The target is a phage integrase central domain-containing protein from Orientia tsutsugamushi.

Target sequence: MRNRIKERERKANDITFKELCYKYIEEYAKIYTINWQKDAARIYNYGKLLFLKKIREIKRNDIEQIFNDISQDGKYATANQFLVTLSSIFNKAIKWELIDRNPTLRIDINTKCKQEKDV

Starting binder sequence: EEKYLSLEEALEVLEEIEEGDDADSDDILEALSFYANSKDPEKKKSALEILKRLLNLLLSDDDDEDYEEEFSDEEAIERLEFIFAFYKPQ

Folding the sequences together gives this model.
Amino acid sequence: MRNRIKERERKANDITFKELCYKYIEEYAKIYTINWQKDAARIYNYGKLLFLKKIREIKRNDIEQIFNDISQDGKYATANQFLVTLSSIFNKAIKWELIDRNPTLRIDINTKCKQEKDV
Amino acid sequence: EEKYLSLEEALEVLEEIEEGDDADSDDILEALSFYANSKDPEKKKSALEILKRLLNLLLSDDDDEDYEEEFSDEEAIERLEFIFAFYKPQ
């Protein structure tokens, strides 16, 4: 009996990344940011690979693979901005008590890339 | 009376956004959603061309000025539909 109740509560709180992104855009980005359309485009174009995953199953490495793929194309600022967007999404998920920690933490961003490597 | 921007007006707004102006993209997205579902194939084609330019603008960052991704019509529509879902009526 007790394990059934705990499992139902976990399932109720274990949403997919797509559901989290929808909540983020509706409840935060549209209300408090000017450029939420760029966030939405970025989320779909680069983040849809994560959409079907439960947010508690998303690991740092899953995010690093996407980040590295974008960076491999030479799109260093785009990769950094994707990471910033994801970090913001997961910080809201922490605030909403959907996850305990942000899986983007300790991912190294690209430095200012194509011109200023040694300044 | 016309509720949506014309495709020519939508193109003008896109060009303003491309130049870094603070043009409101809500009206362009509404027009694109309307014309991408049009039975008029010429208007649908024009809407999709504008949409692909808008998507590249939305996805490019300052350091990626030459960034251009080629979208199929289906890929562009998928991205429009995702974004426009957030404009749904209450």

Every structure and every change in binding described here was predicted by a computational model, and none was measured.

The first design made two replacements in the binder's fourth helix, F82->M and I83->Q. F82 had rested against target I25, A40, I43, Y44 and F51, and I83 against target W36, A40 and A41. The pair ranked far below the starting binder, which remained the incumbent, and no reliable complex emerged. Losing an aromatic ring or bringing a polar amide onto this nonpolar surface could each have been responsible.

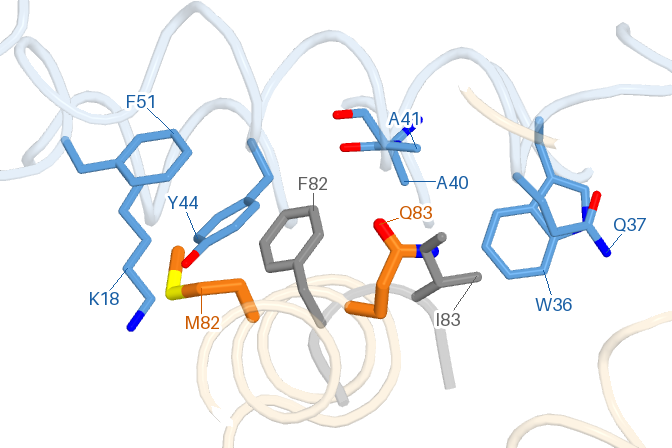
F82->M and I83->Q near target W36, A40, Y44 and F51, with old side chains in gray, new ones in orange and target residues in blue. Throughout, dashed lines are the polar contacts of just the one model drawn; some don't hold up in repeat predictions, and the text doesn't count them.

D64->W altered a binder loop residue that lay against target K75 and hydrogen-bonded to T78. The predicted loss was large, and the model could not settle on a binding mode. A small carboxylate can accept hydrogen bonds in a confined space, a role that a bulky indole probably could not fill.

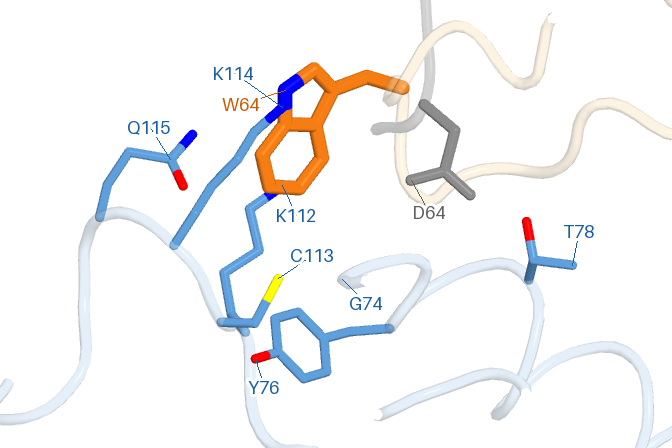
D64->W, laid onto the earlier design's pose, near target G74, Y76 and T78.

E78->G and F86->A shortened two side chains in the fourth helix. E78 had touched target Y44, while F86 had lain among target Y22, I25, E26, K30 and W36. By the model, this design was far less likely to bind, and its placement was uncertain. Alanine would leave most of the ring's space empty, although glycine may also have destabilized the helix.

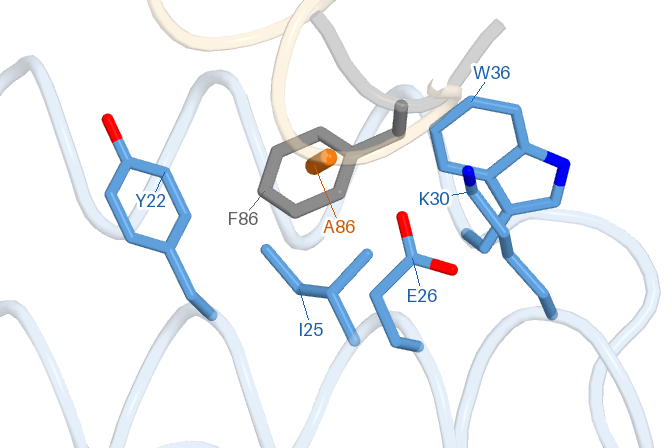
F86->A beside target Y22, I25, E26, K30 and W36.

In the same helix, A85->W enlarged a residue that only grazed target Y22 and E26. It ranked much lower and gave no dependable structure of the complex. Such light contacts did not explain the loss, though there may simply have been no room for tryptophan.

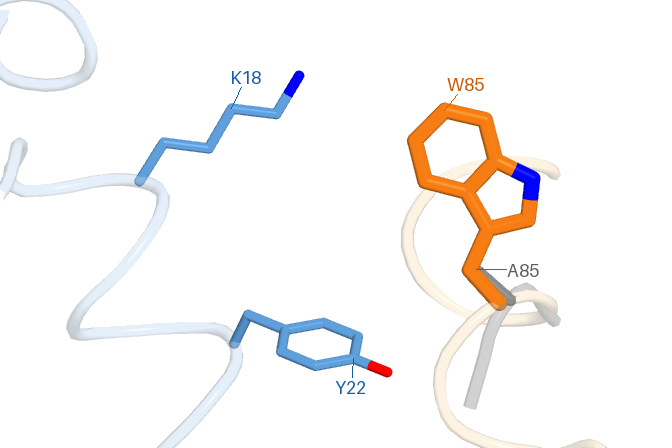
A85->W near target K18 and Y22.

The next design paired D64->L, at the loop's contact with target K75 and T78, with K88->M, at a position with no consistent target contact. It was predicted to bind far more weakly, with no well-defined pose. Leucine is close to aspartate in size but has no hydrogen-bonding side chain. Taken with the tryptophan result, this suggested that position 64 needed polarity, although K88->M could not be excluded as a cause.

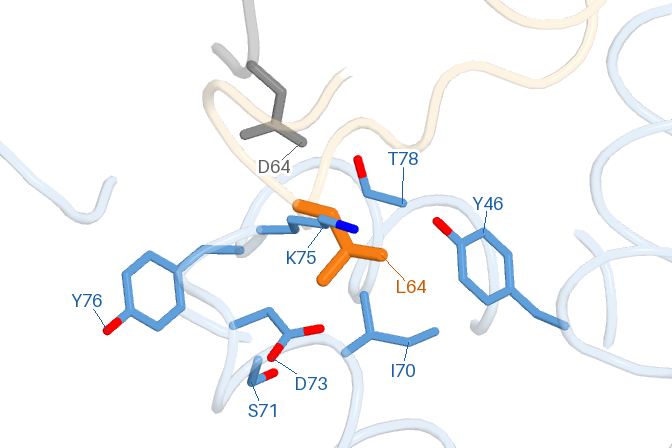
D64->L, laid onto the earlier design's pose, near target K75, Y76 and T78.

K3->H and Y67->A changed two binder loop residues. K3 had no regular partner on the target, whereas Y67 hydrogen-bonded to target Y46 and leaned on K75. A large predicted loss followed, and the binder could not be placed with confidence. Removal of the tyrosine's contacts was the more obvious explanation, but it was not tested alone.

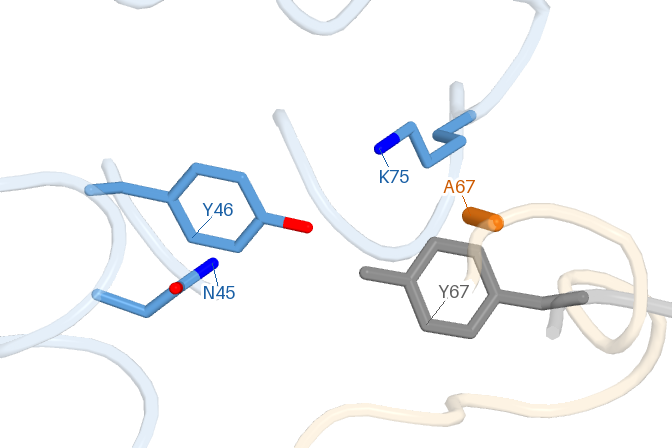
Y67->A near target N45, Y46 and K75.

L59->I exchanged one isomer for another in the binder's third helix, where leucine touched target A41 and N45. This design ranked far higher and became the incumbent. I59 kept both contacts, reached target Y46 and formed a backbone hydrogen bond to R42. In the adjoining loop, binder D61 gained a backbone hydrogen bond to target T78, and D64 took over from D63 against target A77, also bonding to its backbone. Binder F82 lost touch with target I43. Branching closer to the backbone seems to have fitted this site better and reseated the loop.

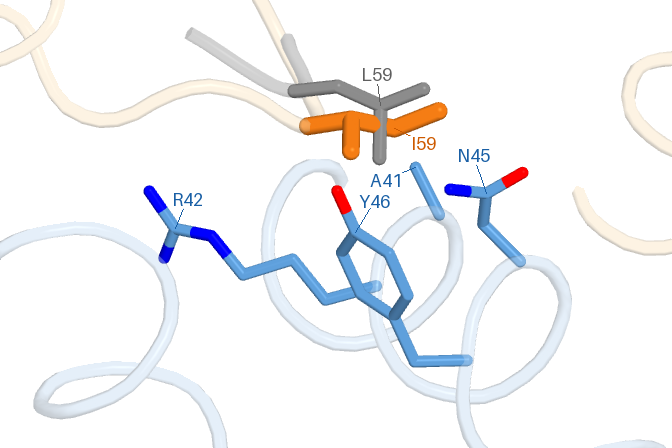
L59->I among target A41, R42, N45 and Y46.

S25->A removed a hydroxyl from the binder's second helix, where the serine just brushed target Q37. The ranking hardly moved, and the incumbent stayed. A25 made no lasting contact, so the serine had probably contributed little.

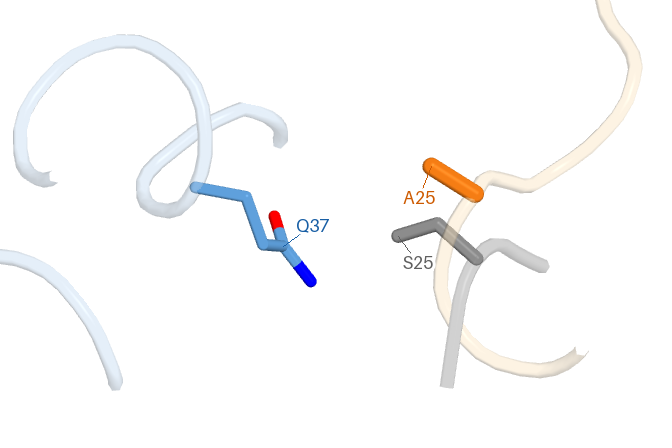
S25->A near target Q37.

F86->Y added a hydroxyl to the binder ring that sat against target Y22, I25, E26 and W36. The model judged binding much less likely and found no convincing arrangement of the two proteins. The site apparently could not accommodate the extra length or polarity at the ring's tip.

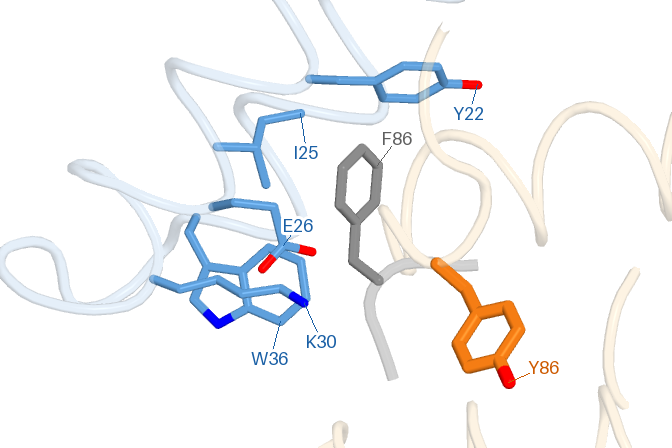
F86->Y beside target Y22, I25, E26, K30 and W36.

F82->L and F86->R replaced both of the binder's central phenylalanines. F82 then touched target Y22, I25, A40, Y44 and F51, and F86 filled the neighboring site by W36. The design fell far below the incumbent, without a trustworthy pose. Leucine offers less surface than phenylalanine, and arginine brings a charge into largely nonpolar surroundings, so either might have been costly.

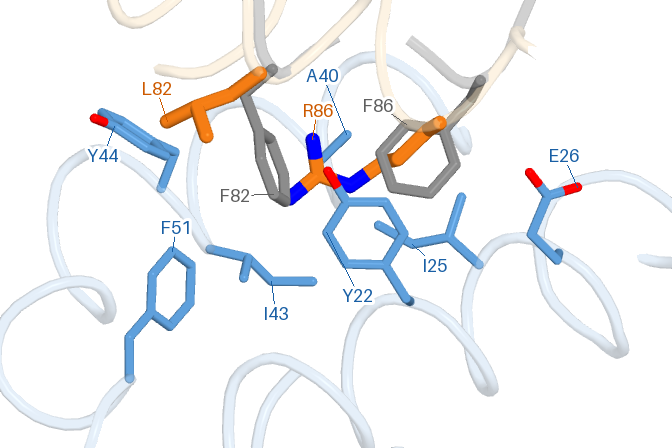
F82->L and F86->R, laid onto the earlier design's pose, near target Y22, I25, E26, Y44 and F51.

F71->M and R79->K came next. Binder F71 made only glancing contact with target N45. R79 lay along target Y44 and N45, hydrogen-bonding to the latter, close to the like charge of K48. Predicted binding was much weaker, and the complex was poorly defined. Lysine would retain any repulsion while giving up arginine's flat, hydrogen-bonding guanidinium group, but the effect of F71->M could not be separated from this.

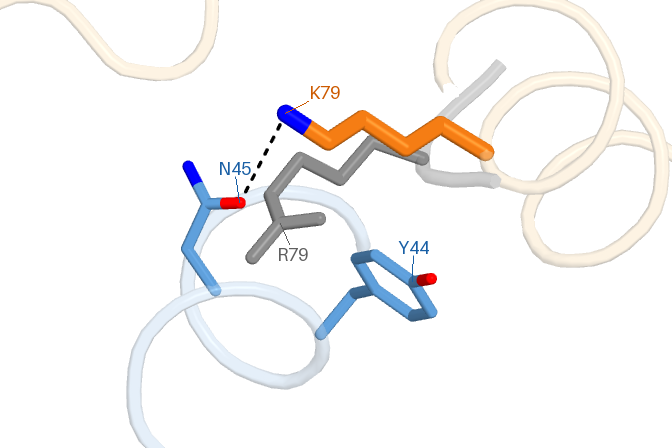
R79->K near target Y44 and N45.

Y67->L and R79->L put leucine at the loop position touching target G74 and K75 and at the helix position bonded to target N45. This design ranked lower and was not kept. L67 preserved the tyrosine's packing, and L79 touched target A41, Y44 and N45, while binder F86 picked up target K30. However, position 79 lost its hydrogen bond to N45, as did binder E69. Binder E78 also lost a salt bridge to target K48, and I83 its contact with A40. These losses, mostly polar, may have outweighed relief from the like charge.

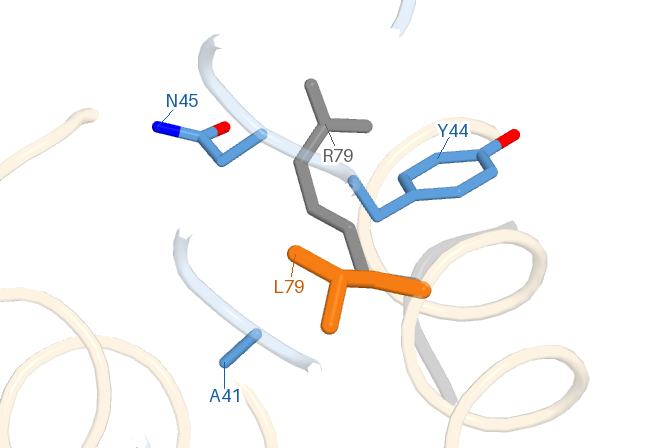
R79->L beside target A41, Y44 and N45.

S25->I and F84->M changed the binder serine at the fringe of target Q37 and a fourth-helix residue with no stable target contact. The result was a predicted gain, and both replacements entered the incumbent alongside I59. Binder I25 now packed against Q37, M84 still had no steady partner, and I83 lost contact with target A40. The added packing was a plausible source of the gain, though neither replacement was tried alone.

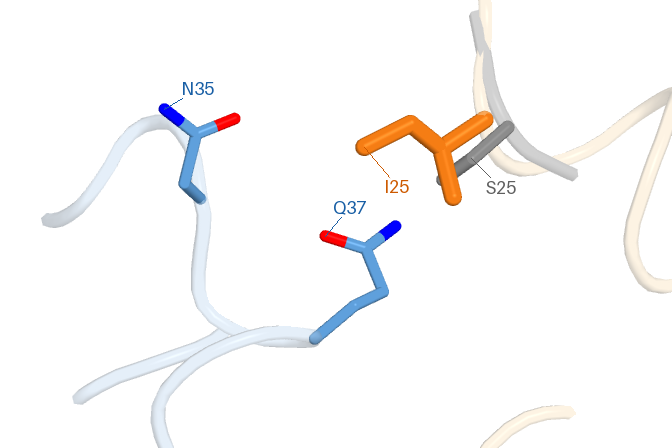
S25->I near target N35 and Q37.

D26->L and F86->V were then combined. Binder D26 had hydrogen-bonded to target Q37, and F86 had spanned target Y22, I25, E26 and W36. The design ranked far lower and was set aside. L26 scarcely reached Q37, and binder Y87 lost its own hydrogen bond to that residue. V86 kept target Y22, I25 and a backbone bond to K30, but no longer reached E26 or W36. A new backbone bond from Y87 to K30 and the return of I83 to target A40 apparently could not compensate.

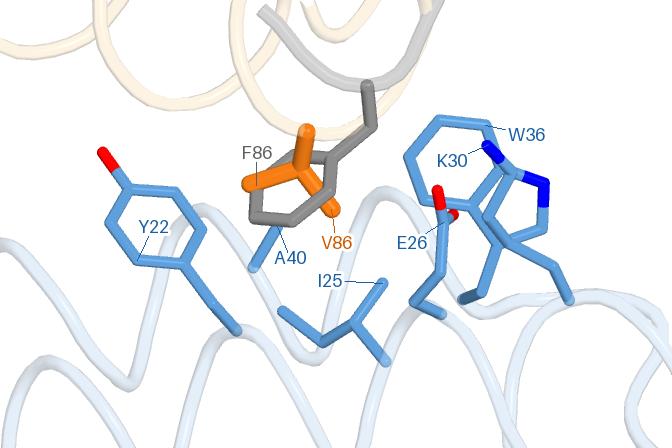
F86->V near target Y22, I25, E26, K30 and W36.

I25->F and L57->F introduced rings where binder I25 met target Q37 and binder L57 skimmed target K38. Predicted binding was essentially unchanged, so neither was carried forward. F25 still touched Q37 and F57 settled against K38, while I59 lost its backbone bond to target R42. These positions seemed to tolerate bulk, with no net benefit.

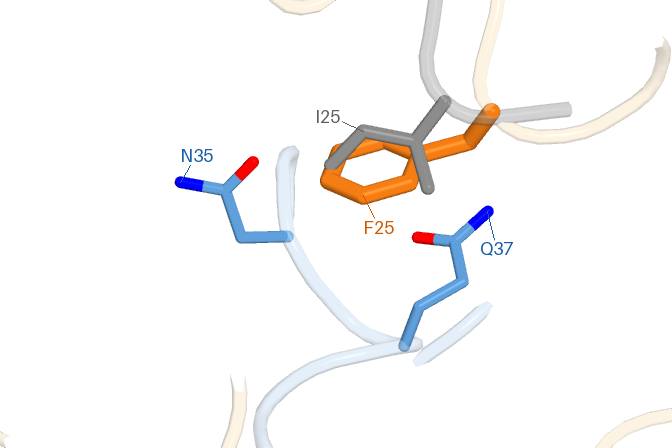
I25->F near target N35 and Q37.

D61->Y was tried with F82->Q. Binder D61 had contacted target A77 and T78, with a backbone hydrogen bond to T78, and F82 had nestled among target I25, A40, Y44 and F51. Binding became far less likely by the model, which offered no firm pose. A polar amide probably suited the ring's nonpolar site poorly, but tyrosine might equally have disturbed the loop.

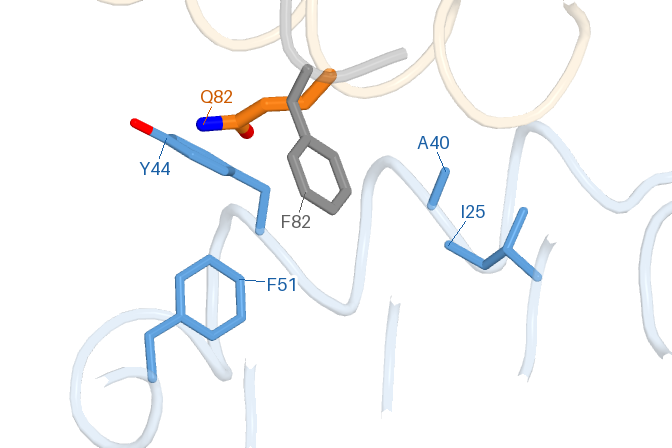
F82->Q, laid onto the earlier design's pose, near target I25, A40, Y44 and F51.

A36->V changed a second-helix residue that had no persistent contact with the target. It ranked level with the incumbent, which was retained. V36 likewise stayed out of the interface, which probably explained the indifference.

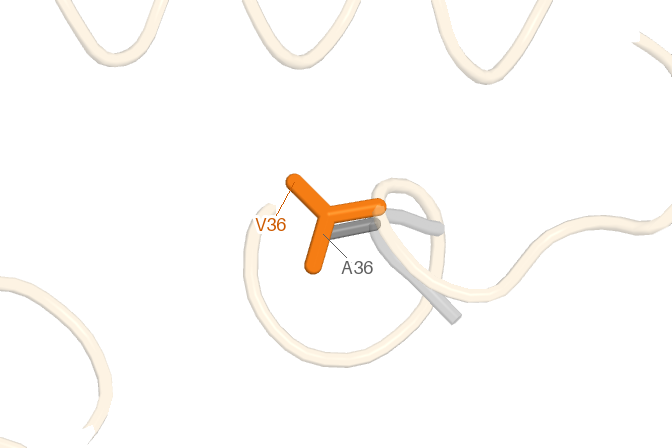
A36->V, with no target residue close enough to be drawn.

D61->Y, at the contact with target A77 and T78, was also paired with F82->Y, at the site lined by target I25, A40, Y44 and F51. The predicted loss was large, and the binder's position was unresolved. Preserving the ring at position 82 was not enough in this combination. Its hydroxyl may have been unwelcome, or D61->Y may have accounted for both losses in which it took part.

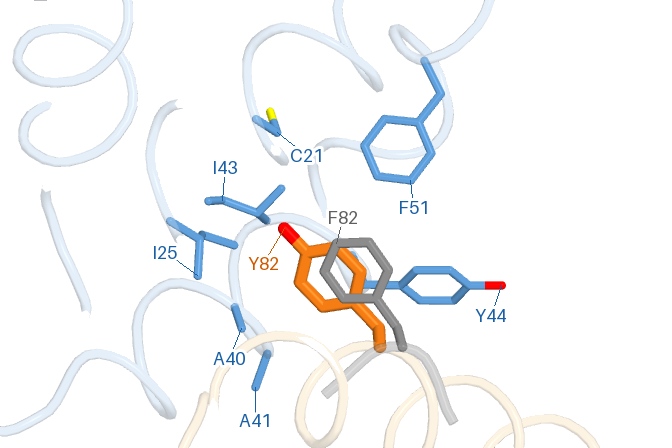
F82->Y, laid onto the earlier design's pose, near target I25, A40, Y44 and F51.

S60->F enlarged a binder loop residue that lightly touched target R42 and T78. The model saw little difference, and the replacement was not adopted. F60 lay against target Y46 and K75, but binder E69 lost its hydrogen bonds to target N45 and Y46. The new packing and the lost polar contacts may have cancelled out.

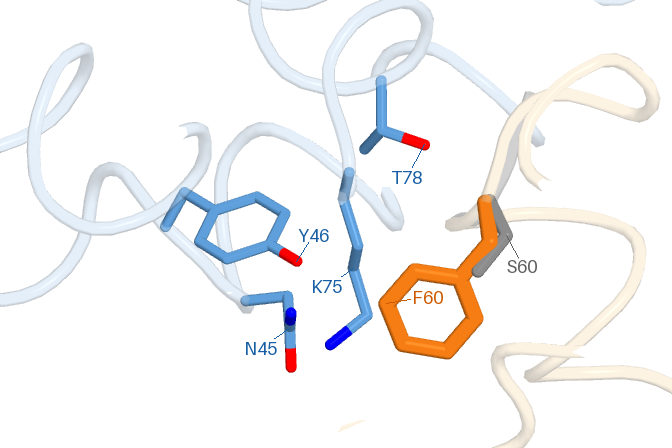
S60->F among target N45, Y46, K75 and T78.

The best design overall carried L59->I, S25->I and F84->M. It ranked far above the starting binder, and its interface was predicted with confidence.

Final binder sequence: EEKYLSLEEALEVLEEIEEGDDADIDDILEALSFYANSKDPEKKKSALEILKRLLNLLISDDDDEDYEEEFSDEEAIERLEFIMAFYKPQ

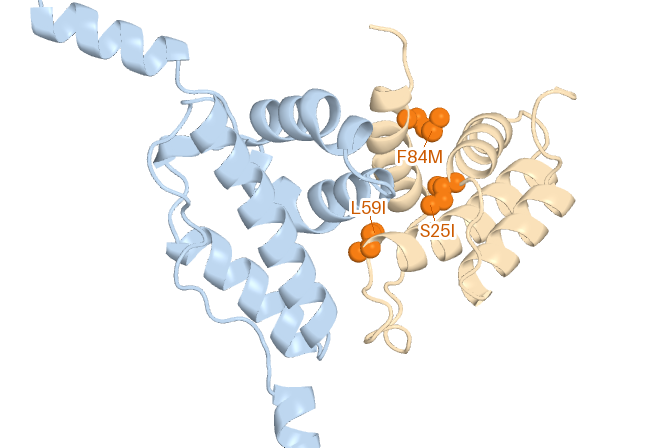
The whole final complex, with the target in pale blue, the binder in pale orange and the side chains that differ from the start as orange spheres.

For this target, the predictions favor a nonpolar core bordered by hydrogen bonds. Binder F82 covers target I25, A40, Y44 and F51, and F86 covers target Y22, I25, E26 and W36. Every design that altered either ring ranked far lower, although only F86->Y was tested alone. Isoleucine is clearly preferred to leucine at binder position 59, against target A41, N45 and Y46. Beside target Q37, a sizeable nonpolar residue at binder position 25 appears useful, with the gain seen in combination with M84.

Around this core, the predictions favor keeping binder D61 and D64 at target A77 and T78, Y67 against K75, E69 and R79 bonded to N45, E78 paired with K48, and D26 and Y87 bonded to Q37. Much of that support comes from paired replacements or from contacts alone. The changes to avoid are tryptophan at binder positions 64 and 85, shrinking the central rings or making them polar, and giving up the surrounding hydrogen bonds for nonpolar bulk.